Editing a minibinder against the McjB C-terminal domain

Our target was the microcin J25-processing protein McjB C-terminal domain-containing protein from Streptomycetaceae: MTIERHAAEAATRFRRALETSSEETRLIGLREFPHGACLDASLLLAEYLEDCGLGTWECVAGERPFRPALPQSHAWLEQDGLILDITADQFDDAPRQAVWVTRDPSWHQQFGDPEPRARLWRPQDEELLDAYDELRAIADGR

We started from this 72-residue minibinder: MSDRAREARFLIARLFSSGPDEEREREVLEALREDPEIAEGFFDFIDGELGFLFGPEEAEKYKAAVRELLRR

Modelled complex:
């Protein structure tokens, strides 16, 4: 099995966990998942993928022009040219795939041109750590 | 973190990290107009988190954009 298949399967479990988690978990900015949840969901998913033995996934964030005064930001995961995005289906111009695995960067490049594109590992805070514990349990079927 | 700080973080995500939605934008702006503590937290969060992600110049652009929208 390829890393793509294993990552897609793990991300599917984790996205289901995000969709079915308790209201308390959702108070940290996941309340309207997938809307507005791209950074927190990506950071949490990266932790889950590493715990599943699927390597290190870099969280990538960027912005694109949306209106003259209001940019639109987005975040997703990358590993060795592979893109994994579990929140792009909130956008009208993206595929309607809950879990999007691709090596074609064309849509995501909109968020890195002309604006800065950050690559980051977010420091853990207590609320994200608590949310992760619940989400992992759900994703693992516990 | 206080309930008001959580609400400020949620409003930032809704305004800047969501697909296009005029109703969501209006709801965020109404919340900021109605609660000065949430508004203070919102602008502080832009400096802290968006300033970290994209740098202080971008954080200022985000704040200026929100201030302009609040005037309308």
């Amino acid at each position: 099995m390829t890393i793509e298949r294993h990552a897609a399967e793990a991300a599917t479990r984790f996205r289901r966990a995000l969709e079915t988690s308790s209201e308390e978990t959702r108070l940290i900015g996941l309340r309207e998942f997938p809307h507005g949840a791209c950074l927190d969901a990506s950071l949490l998913l990266a932790e889950y993928l590493e715990d599943c033995g699927l390597g290190t996934w870099e969280c990538v964030a960027g912005e694109r022009p949306f209106r003259p005064a209001l940019p639109q930001s987005h975040a997703w995961l990358e590993q060795d040219g592979l893109i994994l995005d579990i929140t792009a289906d909130q956008f009208d111009d993206a595929p309607r795939q809950a879990v999007w695995v691709t090596r074609d960067p064309s849509w995501h490049q909109q968020f890195g041109d002309p604006e800065p594109r950050a690559r980051l590992w977010r420091p853990q805070d207590e609320e994200l750590l608590d949310a992760y514990d619940e989400l992992r349990a759900i994703a693992d079927g516990r | 973190m206080s309930d008001r700080a959580r609400e400020a973080r949620f409003l930032i995500a809704r305004l800047f990290s969501s697909g296009p939605d005029e109703e969501r934008e209006r709801e965020v702006l109404e919340a900021l107009r109605e609660d000065p503590e949430i508004a203070e937290g919102f602008f502080d969060f832009i400096d802290g988190e968006l300033g970290f992600l994209f740098g202080p110049e971008e954080a200022e652009k985000y704040k200026a954009a929100v201030r302009e929208l609040l005037r309308r």

Let's look at the site. The binder's first helix lay against target R31, E32 and G36, and the loop after it reached target Q72, S73 and Q90. Its third and fourth helices covered the strand bearing target A61, G62 and E63, along with nearby L70, P71 and L120. Every structure and outcome here was computed, so treat them as plausible predictions that no experiment has checked. A script chose the edits, and each mutant was made from and compared with the best design so far, which I'll call the template. Edits always refer to binder residues.

We began with G19P, after which the interface was predicted to be more stable. In the loop following the first helix, glycine had offered a backbone hydrogen bond to target Q90. Proline instead nestled against target H35, Q90 and F91. Binder R6 also gained contact with target I28, while binder R24 stopped packing against target H35. The proline ring probably supplied nonpolar surface while stiffening the loop. This mutant became the template.

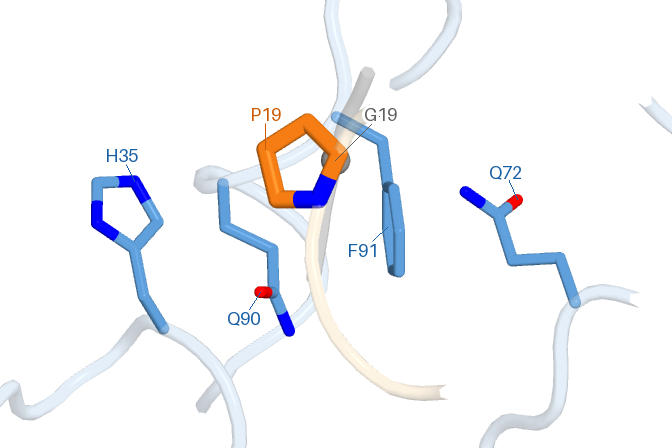
G19P beside target H35, Q72, Q90 and F91, with the old side chain gray, the new one orange and target residues blue. Dashes in these pictures mark polar contacts in a single prediction; only those that persist from model to model count as bonds in the text.

The A13L mutant, modelled with the target, seemed a stronger binder. Like alanine, this first-helix leucine rested on target G36, where the lack of a side chain may leave room for a larger partner. Nearby, binder R9 gained a hydrogen bond to the backbone of target I28, binder R6 moved from target I28 to L27, and binder F10 left I28. L13 was carried forward with P19.

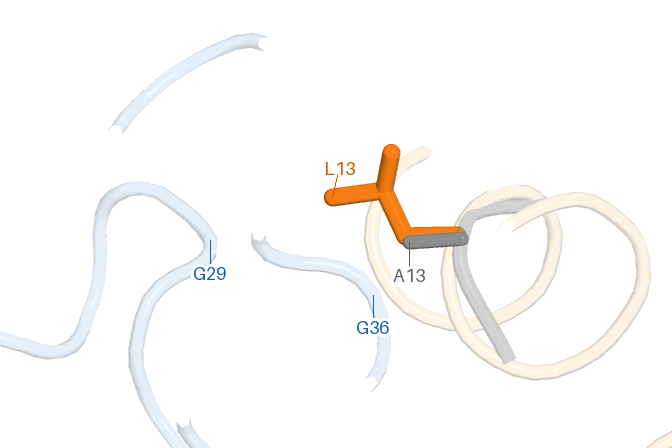
A13L beside target G29 and G36.

Introduced into this template, P19M+E49V+Y62M was a large setback for predicted binding. The mutant could not be placed reliably on the target. It gave up the proline's packing and the fourth-helix tyrosine, which had hydrogen-bonded to target E63 and leaned on P71. Binder E49, in the third helix, had no consistent partner by then. We can't separate these edits' effects, and none was kept.

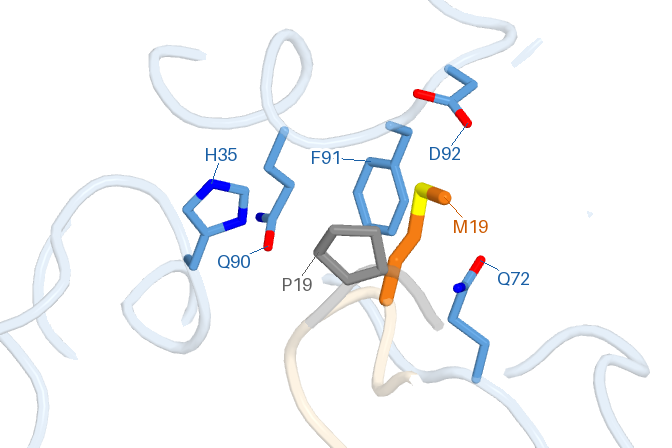
P19M near target H35, Q72, Q90, F91 and D92.

After E25K, the computed interface was far less stable, and no convincing arrangement emerged. E25, in the binder's second helix, had formed a salt bridge with target R67. Lysine would put positive charge near that arginine, plausibly turning attraction into repulsion. The glutamate stayed.

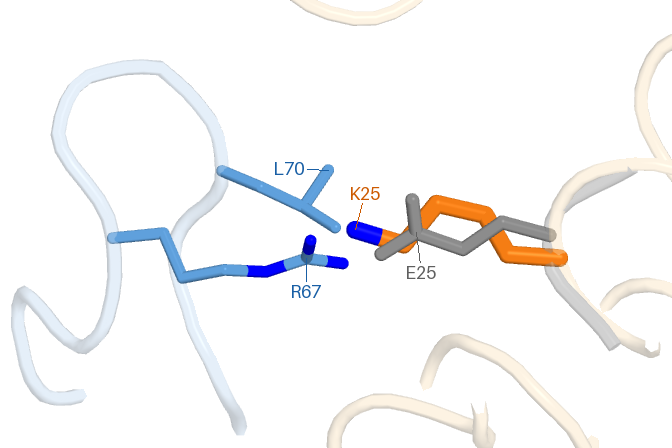
E25K laid onto the template's pose, near target R67 and L70.

The S17D mutant looked like a weaker binder in the model. This loop position retained its backbone hydrogen bond and packing with target G36 and added contact with C38, but lost its hydrogen bond to target S73. Along the first helix, binder R6, E7 and R9 lost their respective links to target L27, R31 and I28. The new packing apparently did not make up for the losses, and the template stood.

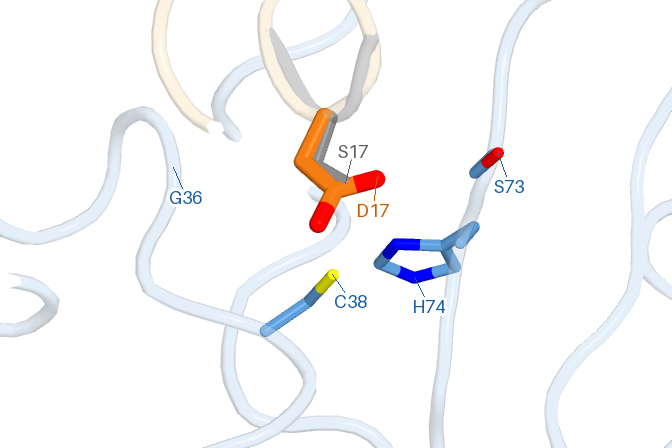
S17D among target G36, C38, S73 and H74.

M1E+L15V+L53A was predicted to set binding back severely, leaving the binder's placement uncertain. The terminal M1 had only grazed target E127, whereas first-helix L15 had rested on target L70 and third-helix L53 on target L120. Shortening both leucines may have opened gaps in hydrophobic packing, though no edit was tested alone. All were dropped.

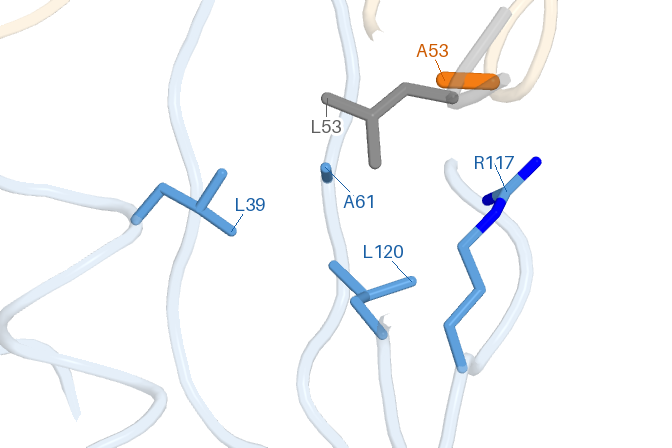
L53A laid onto the template's pose, near target L39, A61, R117 and L120.

With F54W, the modelled interface was less stable. The third-helix phenylalanine had covered target A61, G62 and S73. Tryptophan held on to A61 and G62 but traded S73 for target R117. Binder K61 replaced E58 against target E63, and first-helix contacts around target L27 and I28 rearranged. The larger ring perhaps fitted this patch less neatly, and F54 remained.

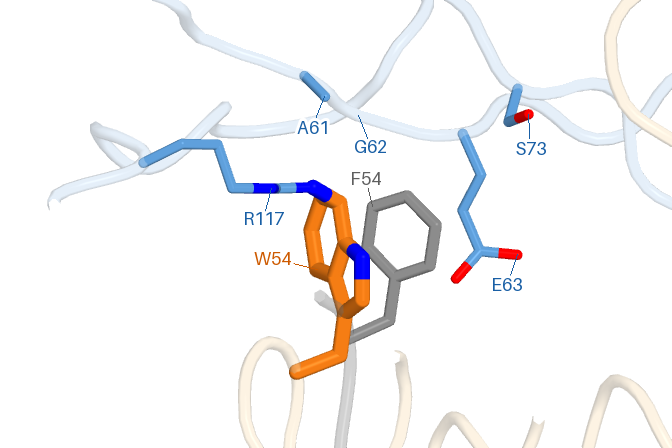
F54W beside target A61, G62, E63, S73 and R117.

The L15F mutant, modelled in the complex, seemed a much weaker binder. Phenylalanine met target L70 just as leucine had, and binder L53 even gained contact with target L39. The contacts don't explain so large a drop. Leucine was retained.

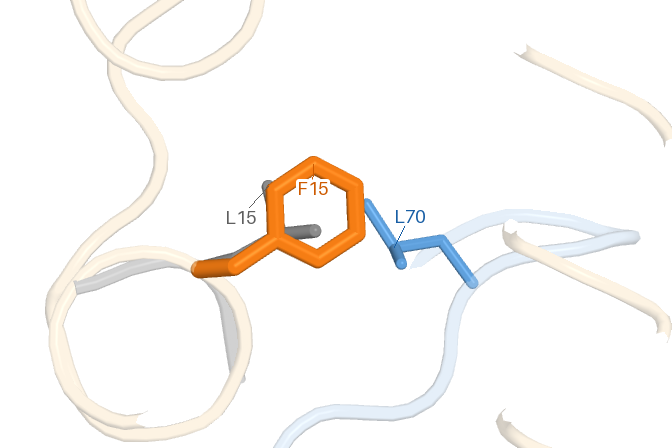
L15F beside target L70.

R9A was a major setback for expected binding, and the model found no dependable fit. This first-helix arginine had made a salt bridge with target D40 and a hydrogen bond to the backbone of target I28. Alanine's methyl group can do neither, which suggests the arginine helped anchor the helix. It stayed in the template.

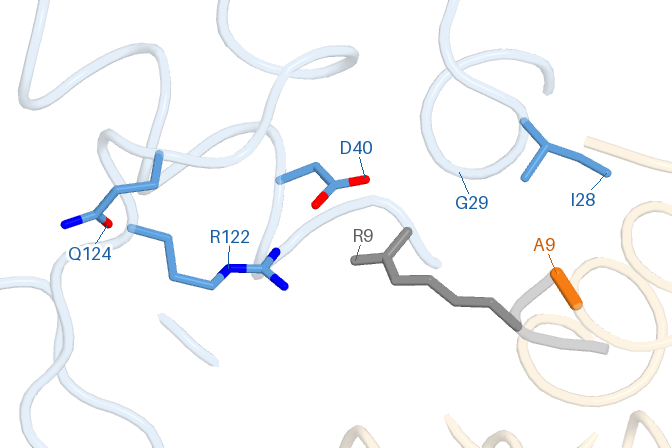
R9A near target I28, G29, D40, R122 and Q124.

The interface after F16L was predicted to be less stable. At the end of the first helix, leucine preserved both the contact with target L70 and the backbone hydrogen bonding to target S73. Further up, however, binder R6, E7 and R9 lost their links to target L27, R31 and I28, although binder F10 gained contact with I28. The aromatic ring may help seat the whole helix, and it was kept.

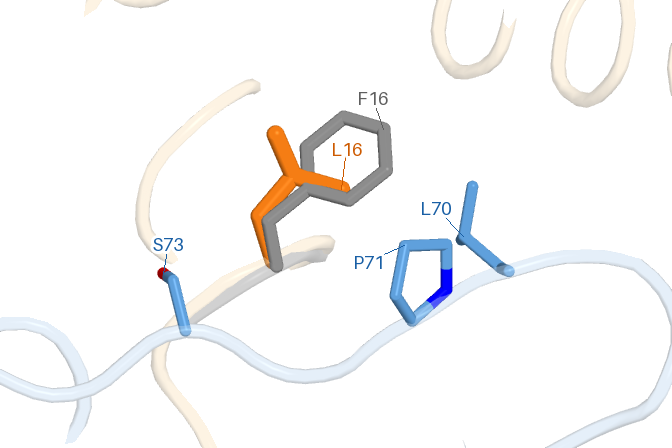
F16L beside target L70, P71 and S73.

The F54L mutant also came out as a weaker binder in the model. Where phenylalanine had covered target A61, G62 and S73, leucine merely brushed E63. Binder S17 lost its packing against target G36, and binder R6 and R9 let go of target L27 and I28. Taken with the tryptophan result, this suggests a patch suited to a flat ring of moderate size. The template was unchanged.

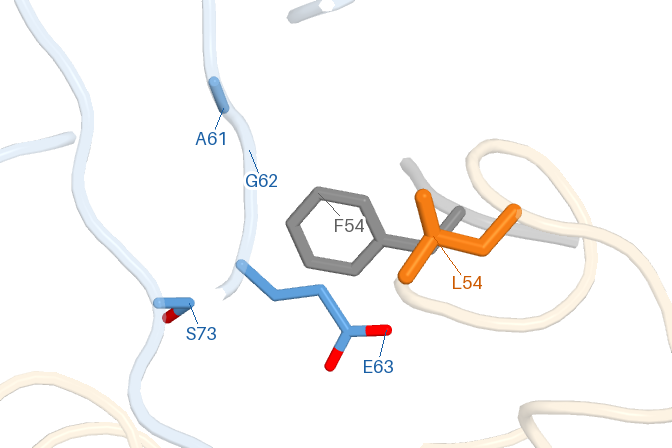
F54L beside target A61, G62, E63 and S73.

Introduced together, R6Y+F10Q+R24K sharply worsened predicted binding. Binder R6 had formed a salt bridge with target E127 and touched L27, whereas tyrosine lay against target I28 and R31 and hydrogen-bonded to E32. Binder F10 had covered target R31 and E32, but glutamine hardly reached E32. In the second helix, lysine lost the arginine's faint contact with target E32 and H35. The binder shifted, breaking its salt bridges from E7 to target R31 and from R9 to target D40. No single edit can be blamed, and the set was discarded.

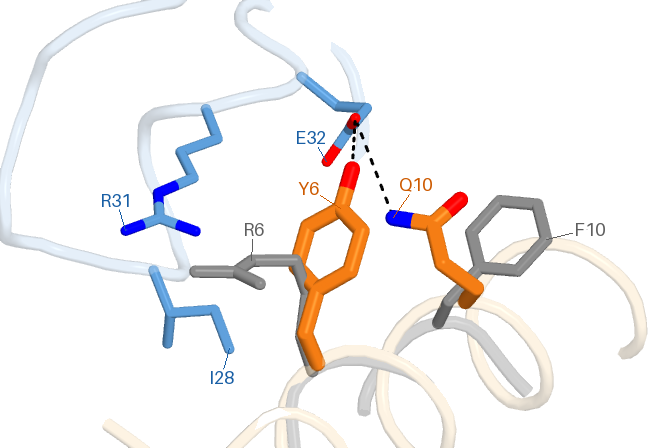
R6Y+F10Q near target I28, R31 and E32, with the old binder laid onto the new pose.

After F16Q, the computed interface was much less stable. Glutamine gave up the packing against target L70 and the backbone-to-backbone bond with S73, instead making hydrogen bonds with target P71, Q72 and S73. The binder moved, gaining some packing elsewhere but losing, among other links, the backbone bond between its S17 and target G36. New polar contacts were apparently a poor substitute for a hydrophobic side chain here, and F16 stayed.

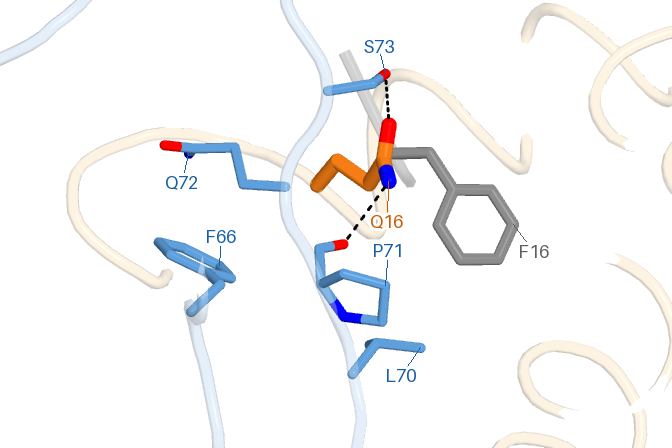
F16Q among target F66, L70, P71, Q72 and S73.

The L13Q mutant, modelled with the target, seemed about as good a binder as the template. Glutamine still rested on target G36 and added contact with G29 and a hydrogen bond to D40, while binder L53 came away from target L120. Since both leucine and glutamine served, reach may matter more here than hydrophobicity. The template kept leucine.

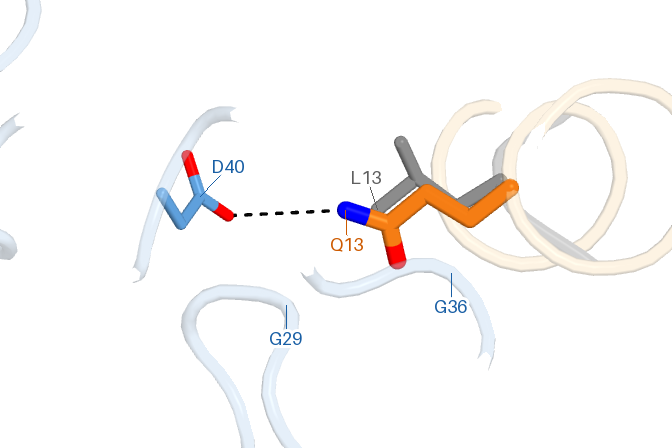
L13Q beside target G29, G36 and D40.

R6K+R9Y+S18D was a large setback for predicted binding, with no trustworthy placement. It replaced the arginines that had paired with target E127 and D40, and the loop serine that had hydrogen-bonded to the backbone of target G36 and, through its own backbone, to target Q72. The result agrees with R9A, but any of these edits could have contributed. None went forward.

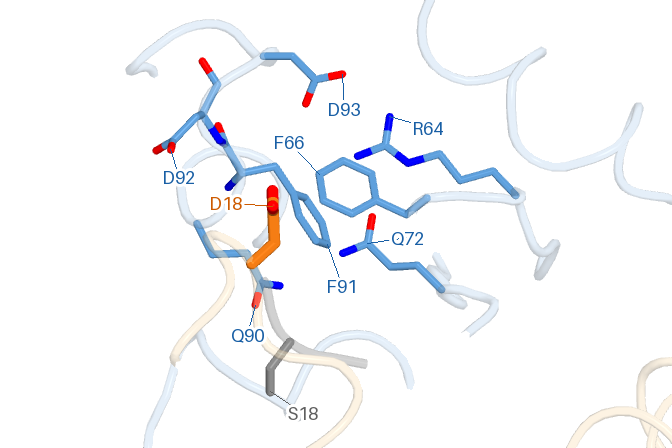
S18D laid onto the template's pose, near target residues including Q72, Q90, F91 and D92.

With S17D+E58S+Y62R, the interface was predicted to be more stable. In the fourth helix, binder E58 had held a negative charge close to target E63, and serine replaced that with a hydrogen bond. Arginine at position 62 exchanged tyrosine's hydrogen bond to E63 for a salt bridge, stayed against target P71 and added a hydrogen bond to target S73. Binder D17 kept the links to target G36, packed against C38 and S73, and this time preserved the hydrogen bond to S73. Binder R6 and R9 lost their links to target L27 and I28, so those appear dispensable. Because S17D alone had hurt, the gain plausibly came from better charge matching around E63, or from the edits working together. This mutant became the template.

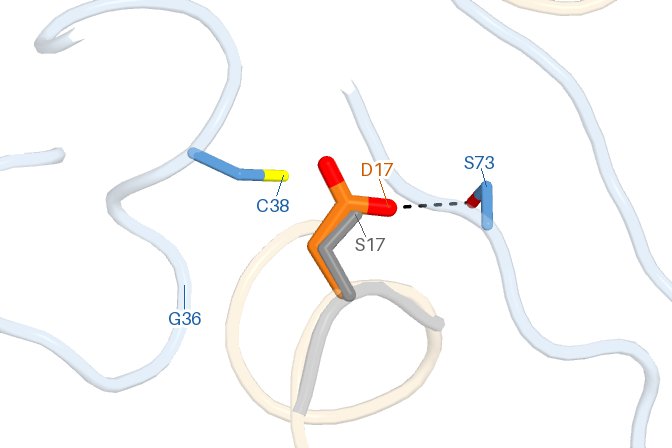
S17D in the combined mutant, beside target G36, C38 and S73.

The S2T+G41A+R72Q mutant seemed essentially no different as a binder in the model. Binder positions 2 and 72 lay at the chain's ends and position 41 in the third helix, and none engaged the target consistently before or after. These edits were not adopted.

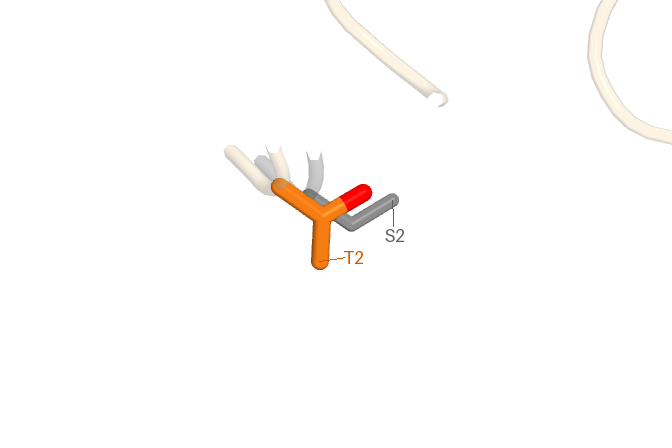
S2T, with no target residue close enough to be drawn.

The best design overall therefore carried A13L+S17D+G19P+E58S+Y62R. Its interface was modelled with confidence, and its predicted binding was far better than at the start. Here is its sequence: MSDRAREARFLILRLFDSPPDEEREREVLEALREDPEIAEGFFDFIDGELGFLFGPESAEKRKAAVRELLRR

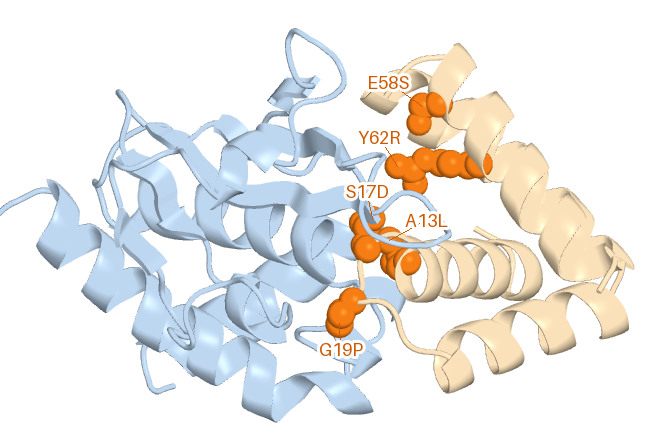
The final complex, with the target pale blue, the binder pale orange and side chains that differ from the start as orange spheres.

So what does this target want? Along the binder's first helix, the predictions favored R9 facing target D40, leucine or glutamine at position 13 over target G36, and L15 and F16 against target L70. The best design also retained R6 opposite target E127, and F10 and R14 at target E32. In the following loop, they favored proline at position 19 against target H35, Q90 and F91, with binder positions 17 and 18 hydrogen-bonding to target G36, Q72 and S73. Farther along, they favored F54 over target A61 and G62, with binder L53 on target L120, and binder S58 and R62 around target E63. Aspartate at position 17 was favored only in the company of that last pair.

The predictions argued against stripping the side chain from binder R9, reversing the charge of E25, putting phenylalanine at position 15, trading the ring of F16 for an aliphatic or polar side chain, and making F54 either larger or smaller.